Engineer: A glutamine sits amid the aromatic and aliphatic side chains of a helical face on our target, a cyclic nucleotide-binding domain-containing protein from Gammaproteobacteria. The binder is a 63-residue minibinder with two helices.

The target sequence is: MLVPLAIFTKVDSSFEHCIYSKPLLTGKRYQNMQGMKMDLTTEHLSKVELLKRLDHAALLKLAEKGKLIPVSEGTVIIAEDSQDNMFYAILQGRVDIHISSPGSLLLDKAEGKVVATLKAGETVGEMALVGQKRRSATAKAREEVLLACWDPAELETLFEEDYELGFRVQQQLARSFGERLSKTNLIARNF

The starting design is: MSKYKKKFKILYEFIKKEAKILSKQEEEVEKSGNIEEVYKKHEKIRKAENEIFEEELKKAENE

Modelled complex:
């Protein structure tokens, strides 16, 4: 019996359904802004696997360029066919990755298949950091989720202004890709 | 030229190539289900790219 790695229904891929837009946090409650966590901080980023080995100054520069985005359960963060090329880190909660494959012989792809569940500390869309499109996939919040989000074009500018930072981030990305490319984890863990 | 500028550009191009290989491997595994065959198919290319990268990075470190 063949079990496909990914089968998925197409979710509405309109960019306007993604959380990339600034959150609409215009609620009527009023609390001064000191009572709410609205800014991305180095403490948030120190828990992200890709970023945690960077020093504080590097994390501060990344936090200044990123945005903190709260997301409710069921929200489509990235639609499978969207033009979204943003880079995300999961700070809290879990995100399901769905992939549909038009070449699948299973035929019923209206629901799509969850092929991965990402959790706090993991990232989505890191290929944008090297100018590559991510695989077409839908990322959907399984529960309440808190994200960090970066525009890759702004990160490119930052790295051209600070090549040491860029090199250090790229080292972590190379480590991550090495682990994913290896058939055995021993090769990936010997960076 | 800053050593980090050269190292950054070398590493950027290497990771860009690795990302393409990764994407292709994932796609081929989805189609065939044969992880070992797909890994072996790409192994020569990955080894060659690693050797080129290591040589370029070592050269940049010595400049």
């Amino acid at each position: 019996m063949l079990v496909p790695l990914a089968i998925f229904t197409k979710v509405d891929s309109s960019f306007e359904h993604c959380i990339y837009s600034k959150p609409l946090l215009t609620g009527k409650r009023y609390q001064n802004m000191q009572g709410m966590k609205m800014d991305l901080t180095t403490e948030h980023l120190s828990k992200v696997e890709l970023l945690k080995r960077l020093d504080h100054a590097a994390l501060l520069k990344l936090a200044e360029k990123g945005k903190l985005i709260p997301v409710s359960e069921g929200t489509v963060i990235i639609a499978e066919d969207s033009q979204d090329n943003m880079f995300y880190a999961i700070l809290q909660g879990r995100v399901d990755i769905h992939i549909s494959s038009p070449g699948s012989l299973l035929l019923d792809k209206a629901e799509g298949k969850v092929v991965a569940t990402l959790k706090a500390g993991e990232t989505v869309g890191e290929m944008a950091l090297v100018g590559q499109k991510r695989r077409s996939a839908t990322a959907k919040a399984r529960e309440e989720v808190l994200l960090a989000c970066w525009d890759p074009a702004e990160l490119e500018t930052l790295f051209e202004e600070d090549y040491e930072l860029g090199f250090r981030v790229q080292q972590q990305l190379a480590r991550s890709f090495g682990e994913r490319l290896s058939k055995t984890n021993l090769i990936a863990r010997n960076f | 030229m800053s050593k980090y500028k050269k190292k950054f550009k070398i590493l950027y191009e290497f990771i860009k190539k690795e990302a393409k290989i990764l994407s292709k491997q994932e796609e081929e595994v989805e189609k065939s289900g044969n992880i070992e065959e797909v890994y072996k198919k790409h192994e020569k290319i990955r080894k060659a790219e690693n050797e080129i990268f290591e040589e370029e990075l070592k050269k940049a470190e010595n400049e």

Analyst: That glutamine is the target's Q170, with Y163, F167 and F177 along the same face. The binder's first helix makes most of the contacts. All structures and binding effects here are computed, and none is measured.

Engineer: The first round tries F8Y in the binder's first helix. What happens?

Analyst: No real change is expected, so the starting design remains the baseline. Both rings lie against the target's F159, Y163, G166, F167 and Q170. The added hydroxyl seems to fit without finding a useful partner.

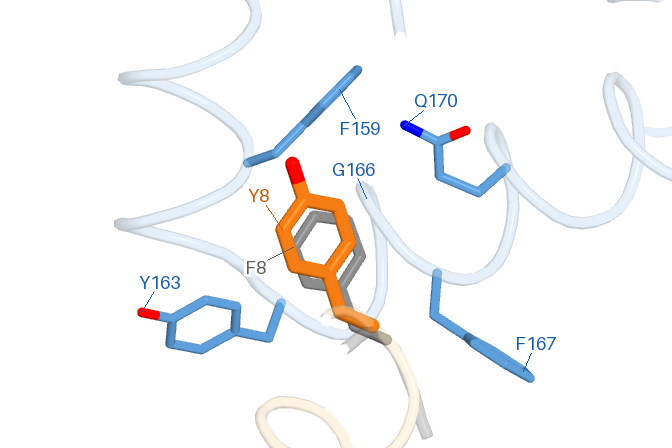
F8Y is shown with the old side chain in gray, the new one in orange, and target residues F159, Y163, G166, F167 and Q170 in blue. In every panel, a dashed line is a polar contact in that particular model; the text follows the consensus of the predictions, so the two can differ.

Engineer: What about Y12S, a turn further along?

Analyst: It is expected to help, and it becomes the baseline. The tyrosine rests on the target's V130 and hydrogen bonds to its backbone. Serine gives that up and hydrogen bonds to the target's Q170 instead, with a backbone bond as well, while the binder's E18 gains contact with the target's F177. The smaller side chain may let the helix settle closer and satisfy the glutamine's amide.

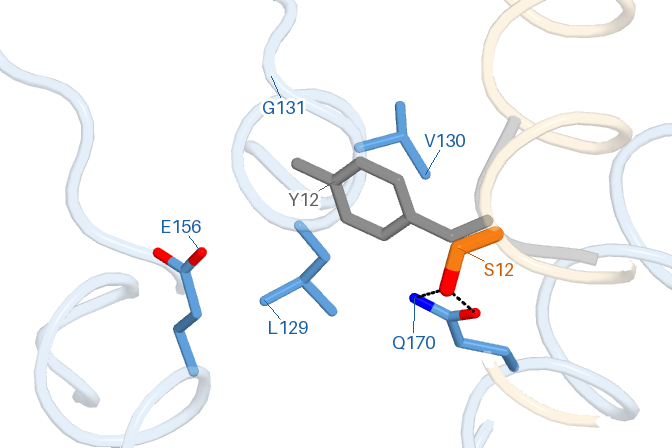
Y12S is shown with target residues V130, G131 and Q170.

Engineer: And the neighboring replacement, L11F?

Analyst: That one is expected to hurt, so leucine stays. Phenylalanine keeps leucine's contacts with the target's F167, Q170 and Q171 and adds A174, and the binder's I35 reaches the target's T184. These gains don't explain the result, though a rigid ring may fit less comfortably here.

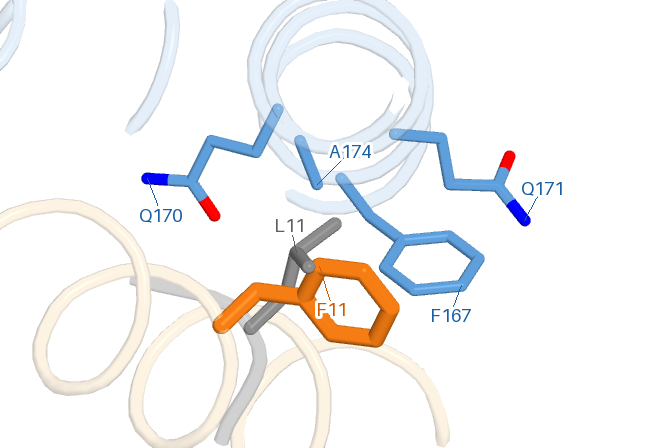
L11F is shown with target residues F167, Q170, Q171 and A174.

Engineer: How does R46Y fare, on the second helix?

Analyst: It is expected to help and is carried forward. Arginine touches the target's L181, whereas tyrosine covers G178 too. Glycine has no side chain, so it plausibly leaves room for a flat ring to lie against the helix.

Elsewhere, the binder's F14 and E18 gain contact with the target's A174, and E18 hydrogen bonds to the backbone of G178. The binder's A19 loses the target's F177, and I35 loses I187, so the effect may involve a wider adjustment.

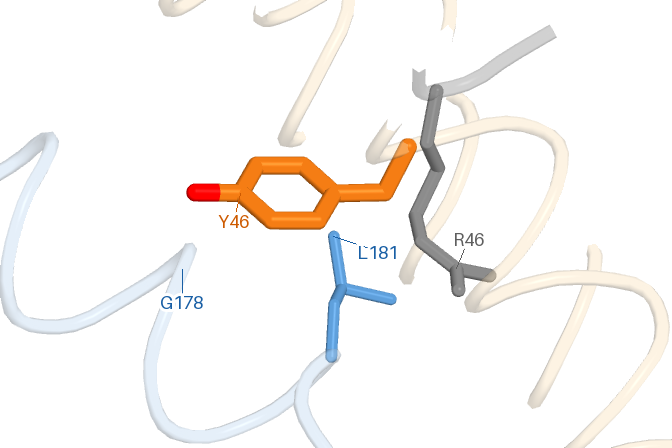
R46Y is shown with target residues G178 and L181.

Engineer: Does reversing a charge with K5E matter?

Analyst: It is expected to make little difference, and the baseline stands. Lysine and glutamate both lean on the target's Y163, which suggests that the contact relies on their carbon stems more than their charges.

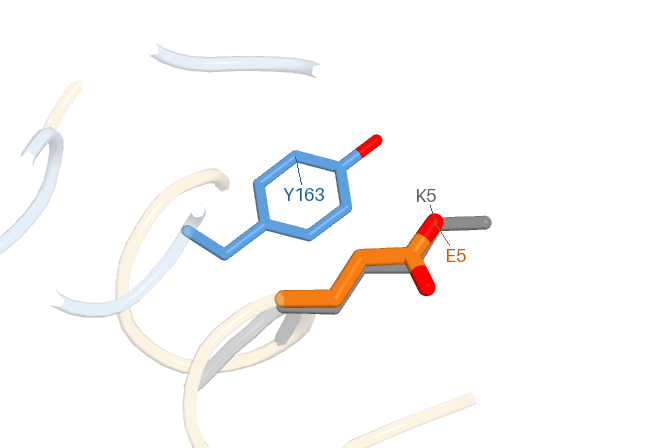
K5E is shown with target residue Y163.

Engineer: What does F8Y do now that the baseline carries S12 and Y46?

Analyst: Again the expected effect is neutral, and F8 remains. Either ring meets the target's F159, Y163, G166, F167 and Q170, so the intervening replacements appear to create no use for the hydroxyl.

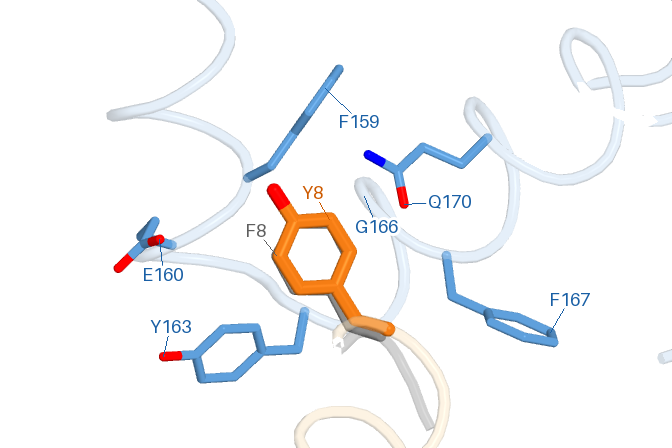
F8Y is shown with target residues F159, Y163, F167 and Q170.

Engineer: Next comes I15L, in the middle of the first helix.

Analyst: Predicted binding stays about level, so I15 is retained. Both isomers nestle among the target's V130, Q170, L173, A174 and F177. This mostly hydrophobic patch seems to accept either branching pattern.

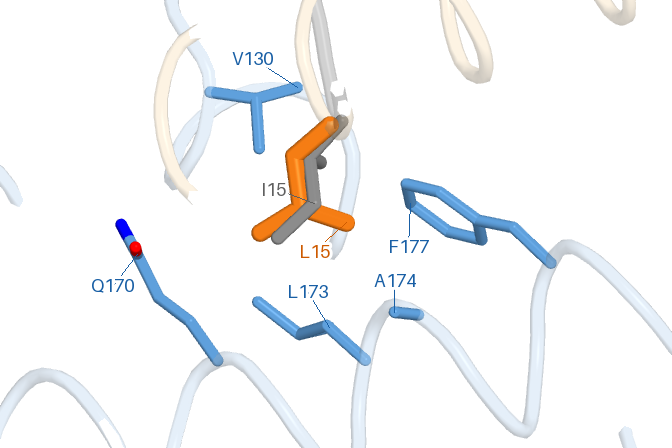
I15L is shown with target residues V130, Q170, L173, A174 and F177.

Engineer: What happens with E26Q?

Analyst: It is expected neither to help nor to hurt, and it is not kept. Glutamate forms a salt bridge with the target's R135, while neutral glutamine only grazes I99. The bridge may be worth little because water competes for charges at the edge of an interface.

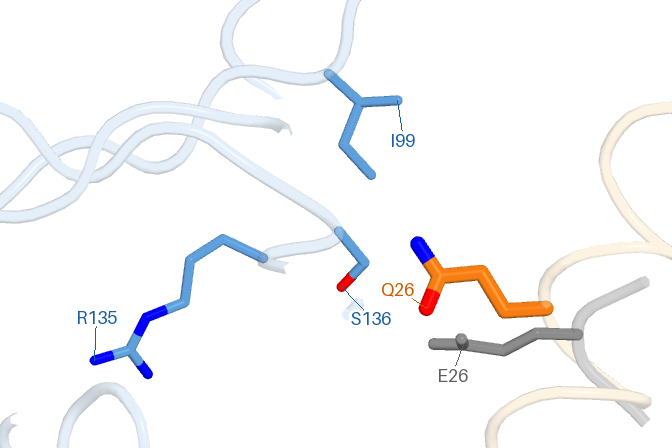
E26Q is shown with target residues I99, R135 and S136.

Engineer: And K5E together with F8Y?

Analyst: The pair is expected to leave binding much as it is, so the baseline holds. E5 still touches the target's Y163, and Y8 keeps the phenylalanine's neighbors from F159 to Q170. Each is neutral alone, and there is no sign that they cooperate.

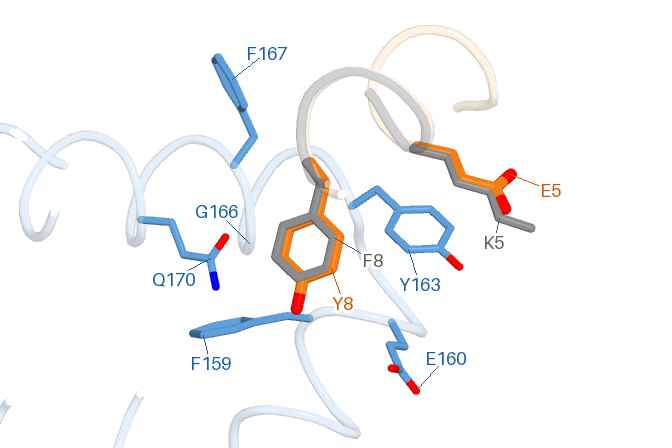
K5E and F8Y are shown with target residues F159, Y163, F167 and Q170.

Engineer: How about E30Q, further down that helix?

Analyst: No appreciable shift is expected, and E30 stays. It also pairs with the target's R135, and glutamine trades that salt bridge for a faint contact with P102. Either E26 or E30 can apparently lose its charge, although these rounds don't test losing both.

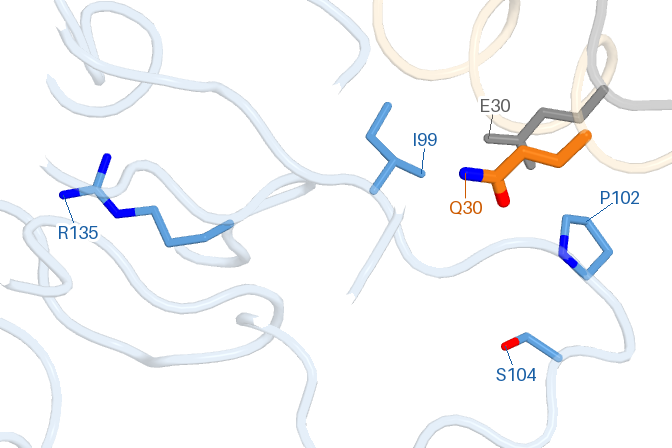
E30Q is shown with target residues I99, P102 and R135.

Engineer: What does I15H do?

Analyst: It is expected to hurt badly, and isoleucine is kept. Where I15 sits among the target's V130, Q170, L173, A174 and F177, the histidine variant cannot be placed on the target with confidence, so there are no reliable new contacts to compare. Since leucine is tolerated, the likely problem is putting a flat, polar ring into a patch suited to aliphatic chains.

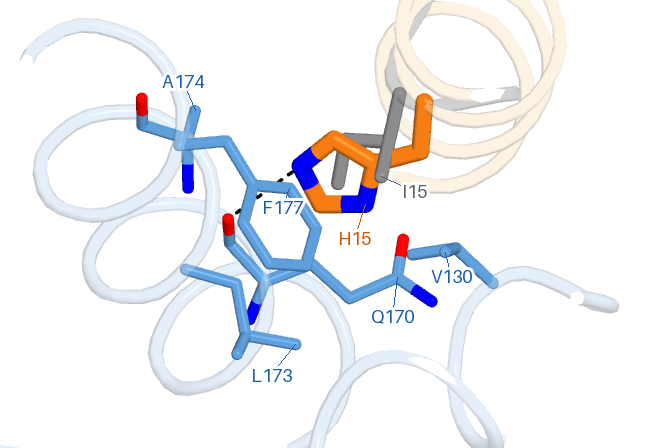
I15H is shown with target residues V130, Q170, L173, A174 and F177.

Engineer: Then L22I?

Analyst: The expected result is about even, leaving L22 in place. Isoleucine preserves the contacts with the target's M127, F177 and L181 but drops R180. The hydrophobic neighbors probably matter more than the arginine.

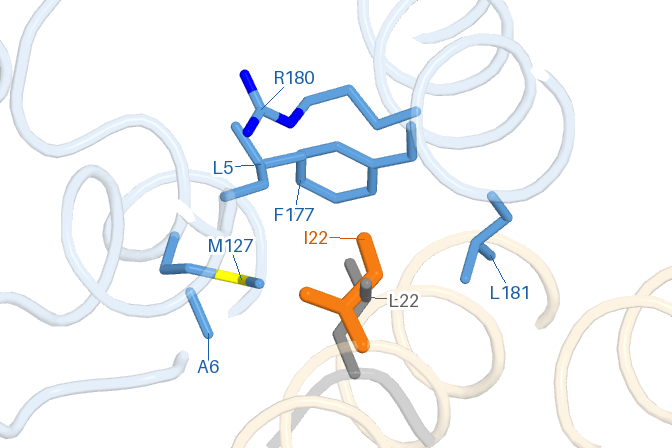
L22I is shown with target residues M127, F177, R180 and L181.

Engineer: Back on the second helix, what comes of K40E?

Analyst: Binding is expected to be essentially unchanged, as is the baseline. Neither side chain makes lasting contact with the target, which fits the indifference to charge.

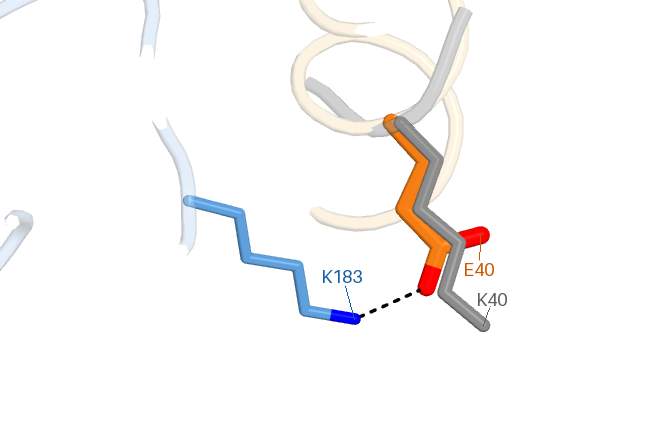
K40E is shown with target residue K183.

Engineer: And shortening a side chain with E36D?

Analyst: That is also expected to be neutral and is set aside. E36 forms a salt bridge with the target's K183 in the starting design, but in this baseline neither it nor aspartate engages the target consistently.

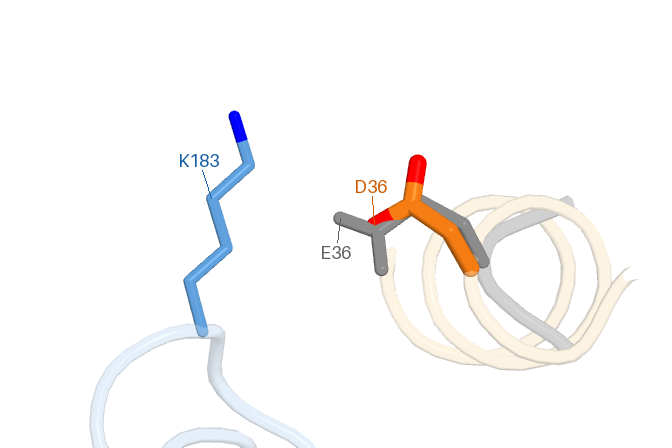
E36D is shown with target residue K183.

Engineer: This round combines Y4I and E18L in the first helix. How does it go?

Analyst: Together they are expected to help, and both enter the baseline. I4 keeps the tyrosine's contacts with the target's Y163, E164 and F167 but loses its hydrogen bond to R168. L18 stays against the target's F177, giving up glutamate's contact with A174 and its hydrogen bond to the G178 backbone.

Leucine may spare the cost of burying a charge beside an aromatic ring, and isoleucine may supply all the packing that position 4 needs. Neither replacement appears alone, so the credit cannot be divided.

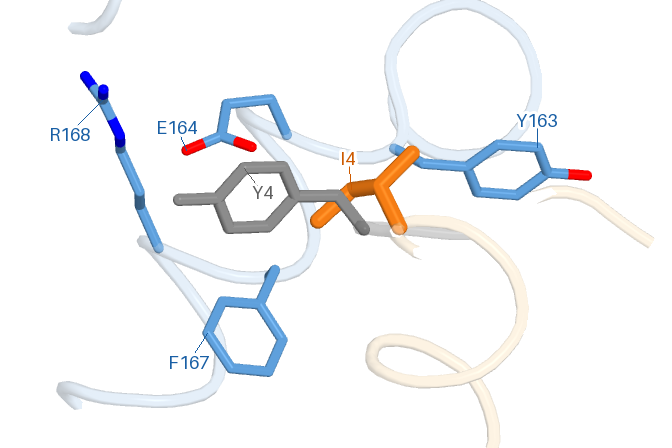
Y4I is shown with target residues Y163, E164, F167 and R168.

Engineer: What about K40S?

Analyst: Little or no effect is expected, so K40 remains. Lysine now just brushes the target's T184, and serine makes no persistent contact. As with K40E, the position seems to contribute little.

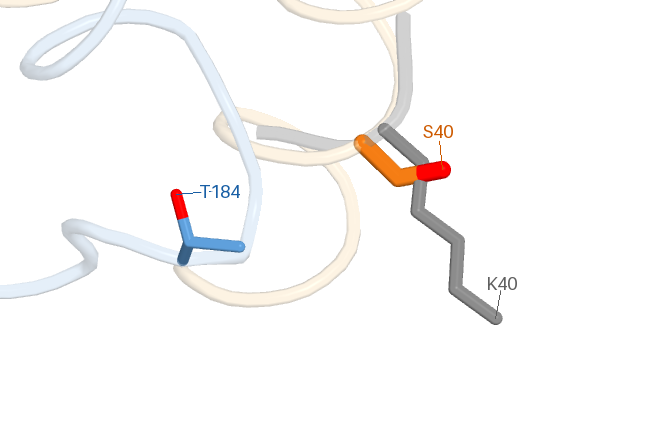
K40S is shown with target residue T184.

Engineer: Which design comes out best overall?

Analyst: The one carrying Y4I, Y12S, E18L and R46Y. It is predicted to bind far better than the start, with a confidently modelled interface.

Its sequence is: MSKIKKKFKILSEFIKKLAKILSKQEEEVEKSGNIEEVYKKHEKIYKAENEIFEEELKKAENE

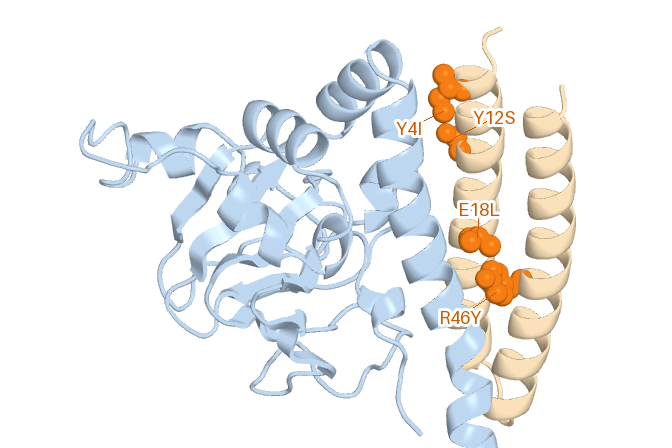
The whole final complex is shown with the target in pale blue, the binder in pale orange, and side chains that differ from the start as orange spheres.

Engineer: So what does this target want from a binder?

Analyst: The predictions favor a largely nonpolar face on the first helix. Binder position 15 needs an aliphatic chain, isoleucine or leucine, against the target's V130, L173 and F177. Position 8 takes phenylalanine or tyrosine beside the target's F159 and Y163, position 11 prefers leucine to phenylalanine by F167, and position 22 accepts leucine or isoleucine by M127 and L181. Isoleucine at 4 and leucine at 18 are favored as a pair.

Within that face, a small serine at 12 is favored for hydrogen bonding to the target's Q170. On the second helix, tyrosine at 46 suits the target's G178 and L181. The replacements tried at binder positions 5, 26, 30, 36 and 40 offer little predicted gain. The things to avoid are the bulky rings tried at 11 and 12 and, above all, polar histidine at 15.